A lysine on one of the target's helices was the most distinctive residue of this site, met at once by a salt bridge, a backbone hydrogen bond and nonpolar packing. The target was an ATP-grasp domain-containing protein from Flavobacteriaceae, and the binder was a 64-residue minibinder. Every structure and binding effect here came from prediction, so treat them as presumably reasonable guesses rather than measurements.

Target sequence: MNEDGKLKTYETVEMEFNPNSNQVEFVISPANVSEEININAKKIASELAKKINLVGLLAVEMFLTSDKKILINEIAPRPHNSGHFSIDACSTSQFKQHINSIMNYELGETSHEKCAIMINLVGEENHNGKVKYENIDFIKNQNDVFIHLYGKKITRPNRKMGHVTVICDNFVEAYKKAKEIKNTIKVKSC

Starting binder: GAAEDEARYAAMTLRELAELLIDKIRTSDDAAEIFRIAGELLRRRRRGESDEDDRRWHDNVVRQ

Predicted complex (target, then binder):
């Protein structure tokens, strides 16, 4: 970020949750919302960043209510799980952008051309101990699928151990592949 | 002050507090006030309060 307080926004993302576990199943970029809602969401986030004199990255979790109002649930002045898709989908990841901002370097582009869907790799229920990733080879050699393992040696139920990002031109294709990956890769203990 | 604000926020519904946050982002120059409201929202949602029919999404913003 330069001294003029310039800012950039990544695409609005949609988080889909498992209703039974209250866990994030998918992070989808761009969110399936109207252009009006997308513009207003970005405006609220930008206004907030200015008001708090943000240096670095800001993640703003929002709700769209049934009567079409945009409200804030949570703010996080740091890189966030909702932005992990940017590692593979954008020319400038949220992490590089965070450093660019703090170091007062020119901000990189935040746009992306293709649909991106991120899946968290979380520890399976009843699995505590040294991690073992089952079926990870399933996605080996796929050009549109990117795996990131965090190097954590011990898994626990619902512990975030890594993520996978699917990047495709077509949302339906991306979503189908993301569901297949989620159902196939398992994070277990030895 | 902060003590009076805490009592005021406690008397508000989750929806009223969320709407106050949006209003204060637009009208207040007091970052501490904005963080206090956001903190109260977070505390209530962690206690299991929520609006039905809500969809969640994030915007990631960078500013220097």
């Amino acid at each position: 970020m330069n001294e003029d307080g310039k800012l950039k926004t990544y695409e609005t993302v949609e988080m889909e949750f498992n209703p039974n576990s209250n866990q994030v199943e998918f992070v989808i970029s761009p969110a399936n919302v109207s252009e009006e809602i997308n513009i207003n969401a970005k405006k609220i986030a930008s206004e907030l960043a200015k008001k708090i004199n943000l240096v670095g990255l800001l993640a703003v979790e929002m709700f769209l209510t049934s009567d079409k109002k945009i409200l804030i649930n949570e703010i996080a002045p740091r890189p966030h799980n909702s932005g992990h898709f940017s590692i593979d989908a954008c020319s400038t990841s949220q992490f590089k952008q965070h450093i660019n901002s703090i170091m007062n370097y020119e901000l990189g582009e935040t746009s992306h051309e293709k649909c991106a869907i991120m899946i968290n790799l979380v520890g399976e229920e009843n699995h505590n101990g040294k991690v073992k990733y089952e079926n990870i080879d399933f996605i080996k050699n796929q050009n549109d699928v990117f795996i990131h393992l965090y190097g954590k040696k011990i898994t626990r139920p619902n512990r975030k151990m890594g993520h996978v990002t699917v990047i495709c031109d077509n949302f339906v294709e991306a979503y189908k592949k993301a569901k297949e990956i989620k159902n196939t890769i398992k994070v277990k203990s030895c | 002050g902060a003590a009076e604000d805490e009592a005021r926020y406690a008397a508000m519904t989750l929806r009223e507090l969320a709407e106050l946050l949006i209003d204060k982002i637009r009208t207040s120059d007091d970052a501490a006030e904005i963080f206090r409201i956001a903190g109260e929202l977070l505390r209530r949602r962690r206690r299991g309060e929520s609006d039905e029919d809500d969809r969640r999404w994030h915007d990631n913003v960078v500013r220097q």

The binder began with its second and third helices against the target, including that lysine, K51, and its C-terminal strand paired with target strands. Mutations always refer to the binder, and each design was compared with the baseline, the best design up to that point.

R15K/S28K left the binder weaker in the prediction. R15, in helix 2, had formed a salt bridge with target D67 and packed on L71, while loop residue S28 had a backbone hydrogen bond to target K51. A lysine at 28 may have repelled K51, but no reliable pose emerged to check this.

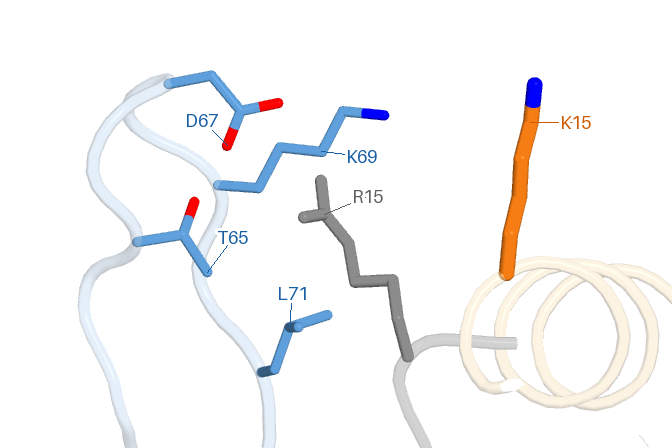
R15K laid onto the baseline pose near target D67, K69 and L71, with the old side chain gray, the new one orange and target residues blue. Each close-up shows one of several predicted models, with close polar atoms joined by dashes; a bond that most other predictions lack is treated as absent in the text.

With T27D/N60W, the binder appeared to bind less tightly in the model. T27, in helix 2, had only grazed target K51, whereas strand residue N60 paired with and packed on target Y10. Tryptophan may have been too bulky there, though the variant's placement was uncertain.

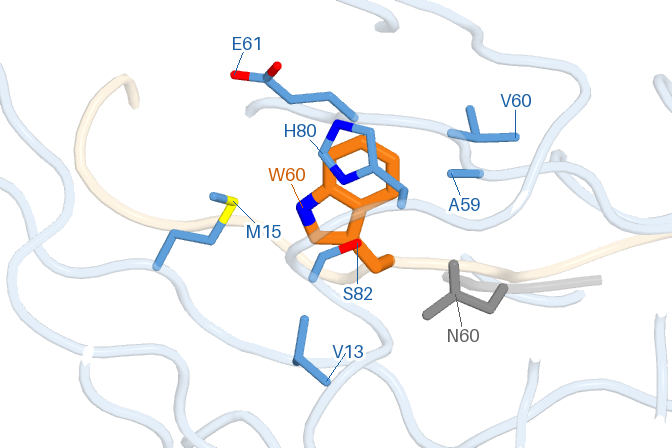
N60W overlaid on the baseline pose, with target V13, E61, H80 and S82.

Once I25N/R45N was in place, predicted binding was looser. I25 in helix 2 had packed on target E47 and L48, and R45 in helix 3 had hydrogen-bonded to target N73. Asparagine is less greasy than isoleucine and shorter than arginine, so either contact could have suffered. The model settled on no clear pose.

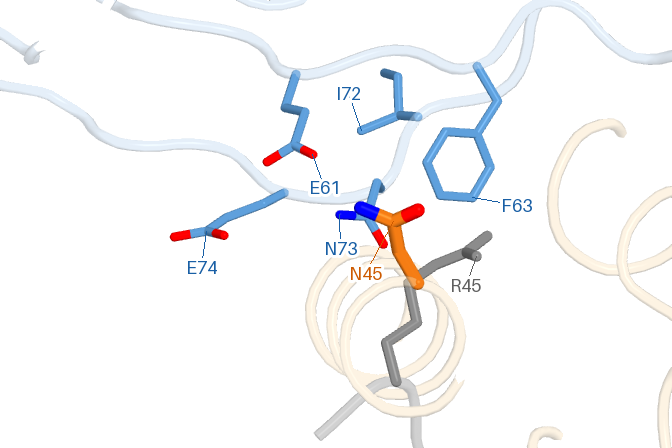
R45N overlaid on the baseline pose, with target F63, N73 and E74.

R26N/I34M probably impaired binding, going by the prediction. It removed the helix 2 charge that paired with target E47 and put a more flexible side chain where helix 3 packed on target K51. Without a trustworthy complex, the cause stayed open.

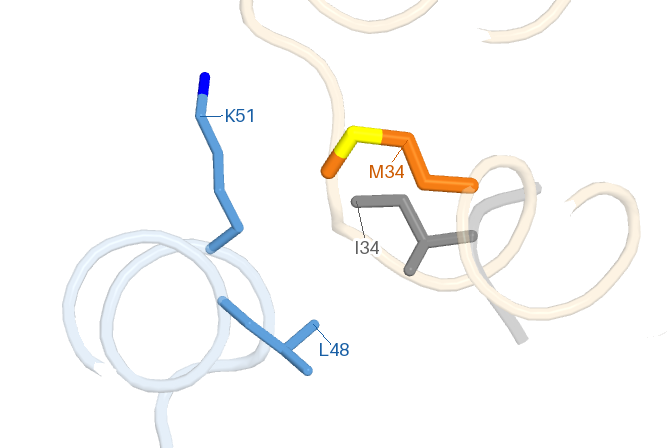
I34M overlaid on the baseline pose, with target L48 and K51.

R15K/A31L gave a weaker predicted binder. Lysine kept the charge facing target D67, while leucine added bulk where A31, in helix 3, had rested on target I52. Again the pose was unreliable. R15K had now been in two losing designs, but never alone.

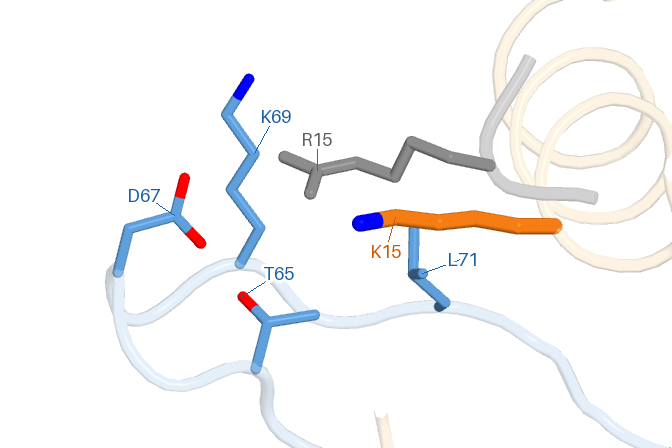
R15K with target T65, D67, K69 and L71.

With I25L/R63S, the modelled binder seemed to hold less tightly. Leucine only reshaped the contact with target E47 and L48, but serine removed most of a strand side chain that had lain against target M1, A49 and L54. That lost packing was a plausible cause, with no firm pose to support it.

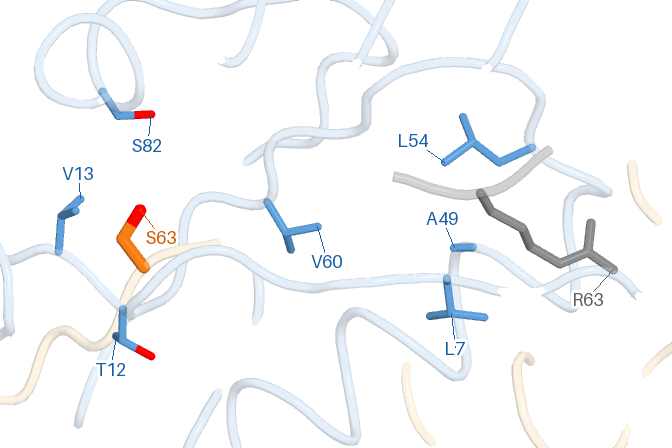
R63S overlaid on the baseline pose, with target L7, A49 and L54.

Once A18W/Q64W went in, the binder was expected to bind more loosely. A18 in helix 2 had packed on target L71, and the terminal Q64 on target L107. Nonpolar neighbours can suit tryptophan, but there may have been too little room. The binder could not be placed with confidence.

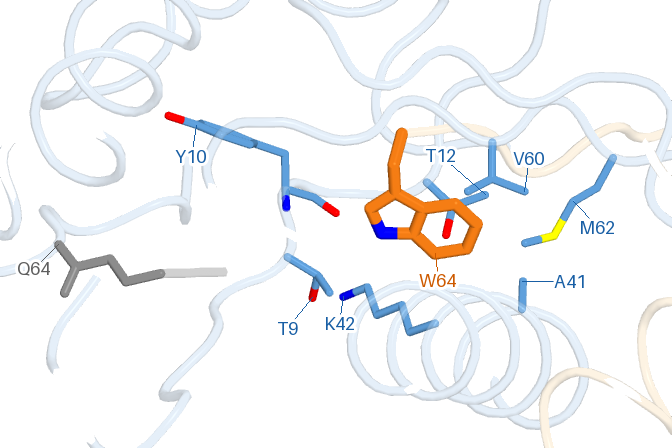
Q64W overlaid on the baseline pose, with target T9, Y10 and T12.

R45Y/V62Q likely hurt binding, according to the model. Tyrosine replaced the arginine bonded to target N73, and glutamine replaced a strand valine packed on target L57 and Q97. Valine favors strands and nonpolar contacts, so losing it may have mattered, but the docking was too uncertain to say.

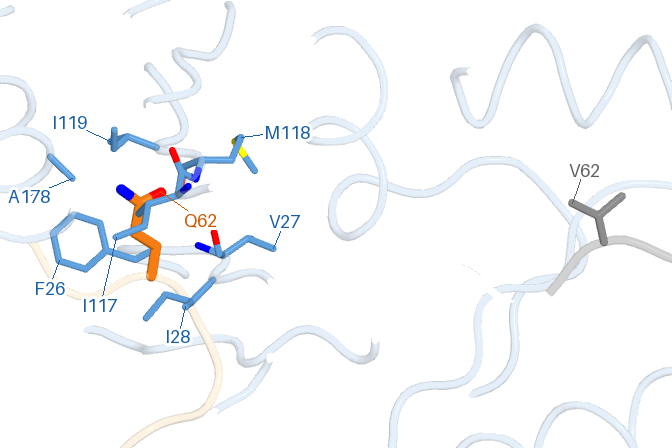
V62Q overlaid on the baseline pose, with target F26, I28 and M118.

S28P/R45H left a binder predicted to be weaker. Proline constrains the backbone and lacks an amide hydrogen, which might have disturbed the loop's bond to target K51. Histidine had less reach than arginine toward target N73. No dependable pose tested either idea.

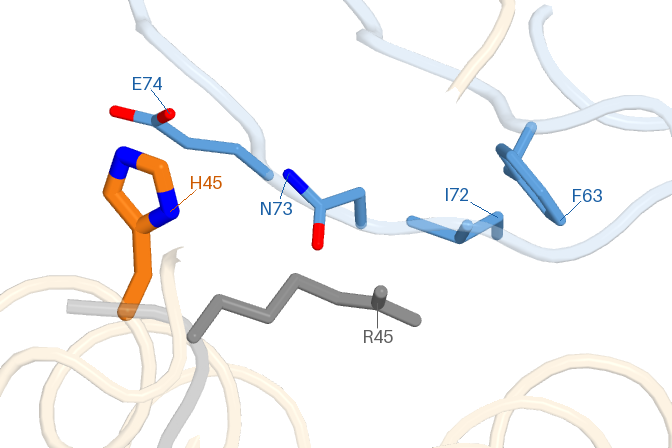
R45H with target F63, I72, N73 and E74.

With R15V/R56L, computed binding appeared less tight. Both mutations removed salt bridges, from helix 2 to target D67 and from the strand to target E61, and put nonpolar groups in their place. That may have been costly, though the resulting arrangement was unresolved.

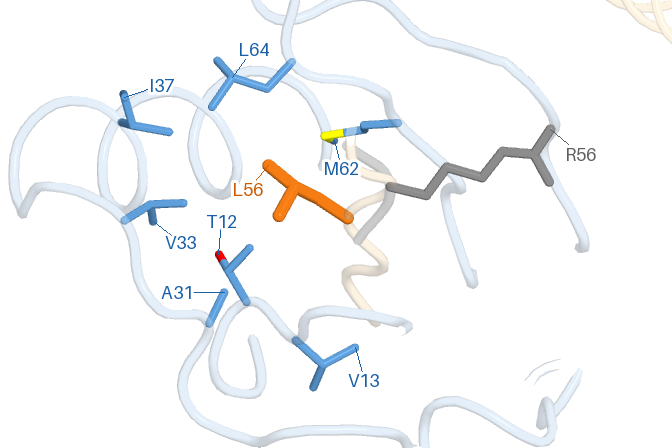
R56L with target T12, V13, M62 and L64.

Once L42R/W57L was introduced, the binder was predicted to bind far more tightly, and this became the baseline. In helix 3, L42 had only packed on target E74, whereas arginine added a salt bridge. On the strand, leucine kept the backbone pairing with target M62 and the packing on T12 and L64, trading F63 and I70 for E14 and V33.

Binder D54 and R55 also gained contacts, with target T65 and with E14 and L64 respectively, although binder I22 lost target L71 and binder D29 lost its bridge to K51. Perhaps the smaller leucine let the strand settle, but the two mutations shared the credit.

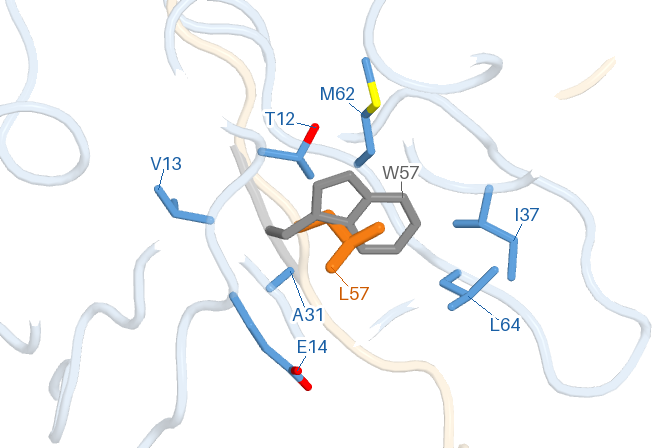
W57L with target T12, E14, M62 and L64.

R15E/V61L probably weakened binding, as modelled. Reversing the charge at 15 gained a salt bridge with target K69 but put an acid beside target D67. On the strand, leucine kept its backbone pairing and reached target A49 and L58 while losing L7. Binder R45 also lost a hydrogen bond to target N73. The charge swap seemed merely to exchange one repulsion for another.

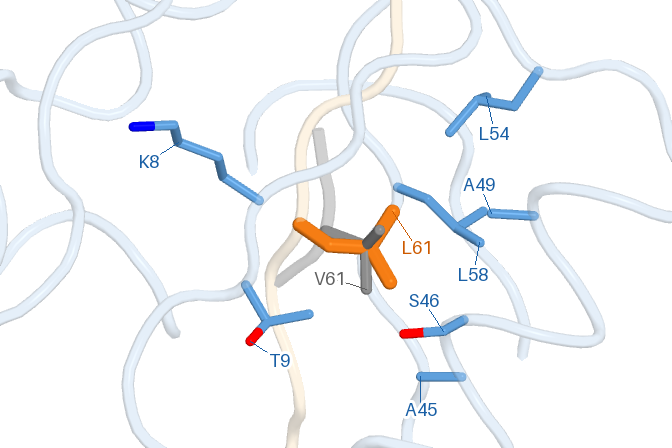
V61L with target T9, A45, A49 and L58.

R15M/R56H made for a weaker binder by prediction. Methionine still packed on target L71, and histidine on target M15, F17 and F63, but the salt bridges to D67 and E61 were gone. Binder L57 also slipped off target V33. Packing alone apparently did not make up for the charges.

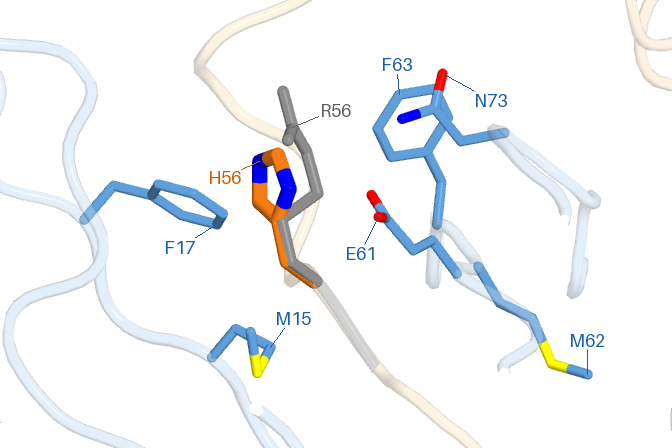
R56H with target M15, F17, E61 and F63.

With I34F/R42L, the binder appeared far less tightly bound in the prediction. Phenylalanine shifted from target K51 to L48 and I52, and the restored leucine lost steady contact with the target, including the E74 salt bridge. Binder F35 and L57 lost target I75 and V33. This fitted a useful role for R42, though the new ring could equally have displaced helix 3.

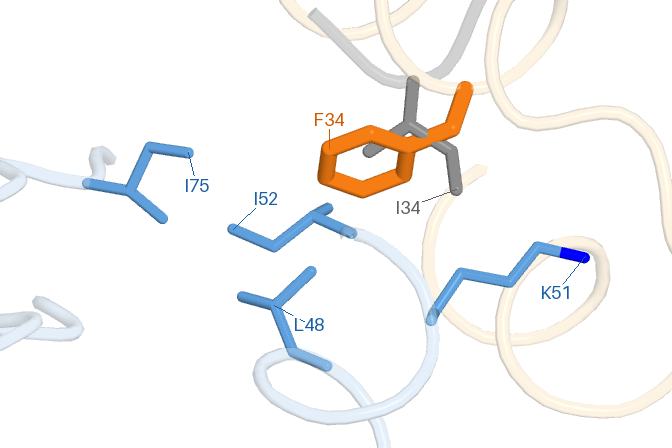
I34F with target L48, K51, I52 and I75.

Once A31K/I34P was made, expected binding was far looser. A31 had only brushed target K51 and I52, while I34 packed on K51. Proline could have disrupted helix 3, and the new lysine could have repelled K51, but no credible pose was found.

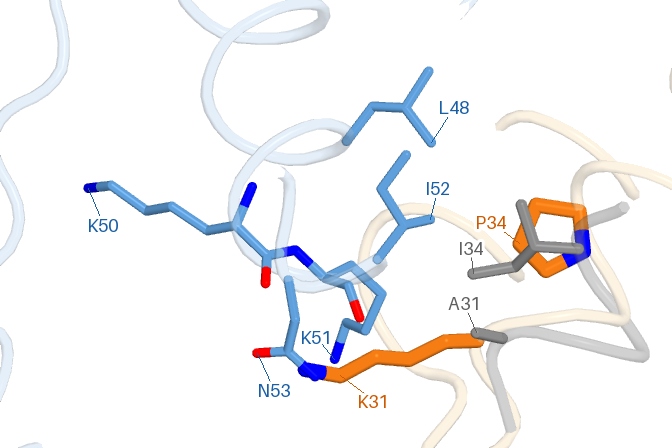
I34P and A31K overlaid on the baseline pose, with target L48, K51 and I52.

R45Y/D54Y probably improved binding in the model, and it became the baseline. Y45 gave up the hydrogen bonds to target N73 but packed on both N73 and F63. In the loop before the strand, Y54 kept target F63 and T65 and exchanged L64 for L71. Binder F35 and R55 lost packing on target I75 and E14. Aromatic rings plausibly suited this largely nonpolar patch. R45Y had earlier lost alongside V62Q on another baseline, so its value may have depended on context.

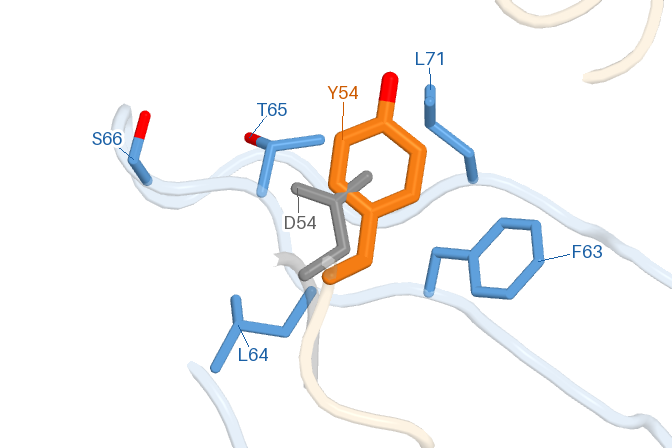
D54Y with target F63, L64, T65 and L71.

D23E/F35R left the binder much weaker in the prediction. Position 23, in helix 2, made no lasting target contact with either acid. In helix 3, F35 had packed on target I52, which arginine hardly reached, and binder I22 lost target I72. Replacing a ring with a charge against an isoleucine was the likelier cause.

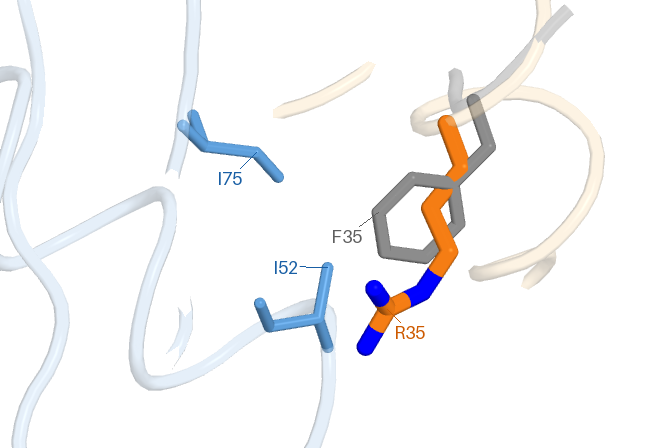
F35R with target I52 and I75.

With R26Y/H58A, the binder appeared to bind more tightly in the model, and both mutations were kept. R26 had bridged to target E47 but sat near the like-charged K43. Tyrosine packed on K43, I44 and E47, with a backbone hydrogen bond to K51, and binder D29 regained its K51 salt bridge. On the strand, alanine kept the pairing with target V13 and packing on M15 but lost E61, H80 and S82. Relief of repulsion may have helped, while the contacts offered no clear benefit from H58A.

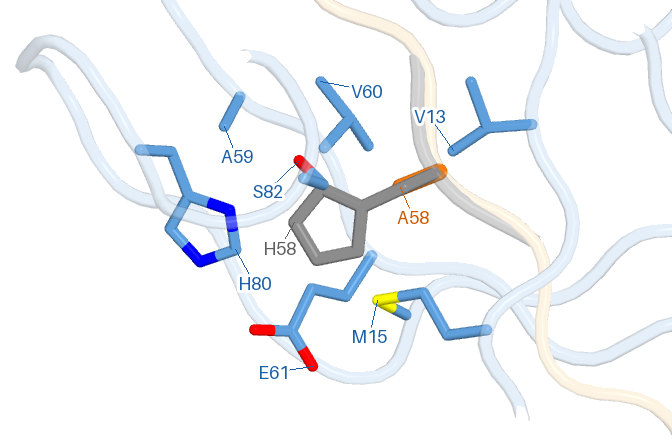
H58A with target V13, M15, E61, H80 and S82.

That design was the best overall, carrying R26Y/L42R/R45Y/D54Y/W57L/H58A. It had a confidently modelled interface and was predicted to bind far better than the start.

Final binder: GAAEDEARYAAMTLRELAELLIDKIYTSDDAAEIFRIAGELRRRYRRGESDEDYRRLADNVVRQ

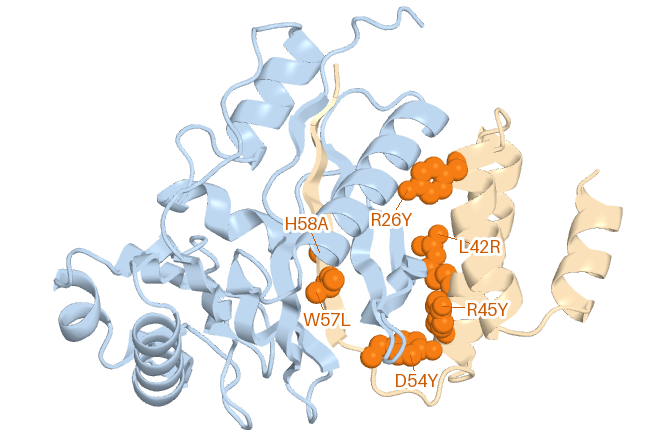
The whole final complex, with the target pale blue, the binder pale orange and the mutated side chains as orange spheres.

For this target, the predictions favored a binder strand at 55 to 64 held by backbone hydrogen bonds, with leucine at 57, valines at 61 and 62, and long arginines at 56 and 63. Alanine sufficed at 58. Along the helices they favored nonpolar side chains at 18, 21, 22, 25, 34 and 35, against target I44, L48, I52, L71, I72 and the stem of K51. Tyrosines suited 45 and 54 beside target F63, and 26 beside K43 and E47.

The favored charges were R15 facing target D67, D29 facing K51 and R55 facing E14. R42 was also retained, though its bridge to target E74 was absent from the final model. The predictions argued most strongly against the pairs that put proline or phenylalanine at 34 or arginine at 35, and every design that replaced R15 also lost. Since mutations always came in pairs, these single-position preferences remain inferences.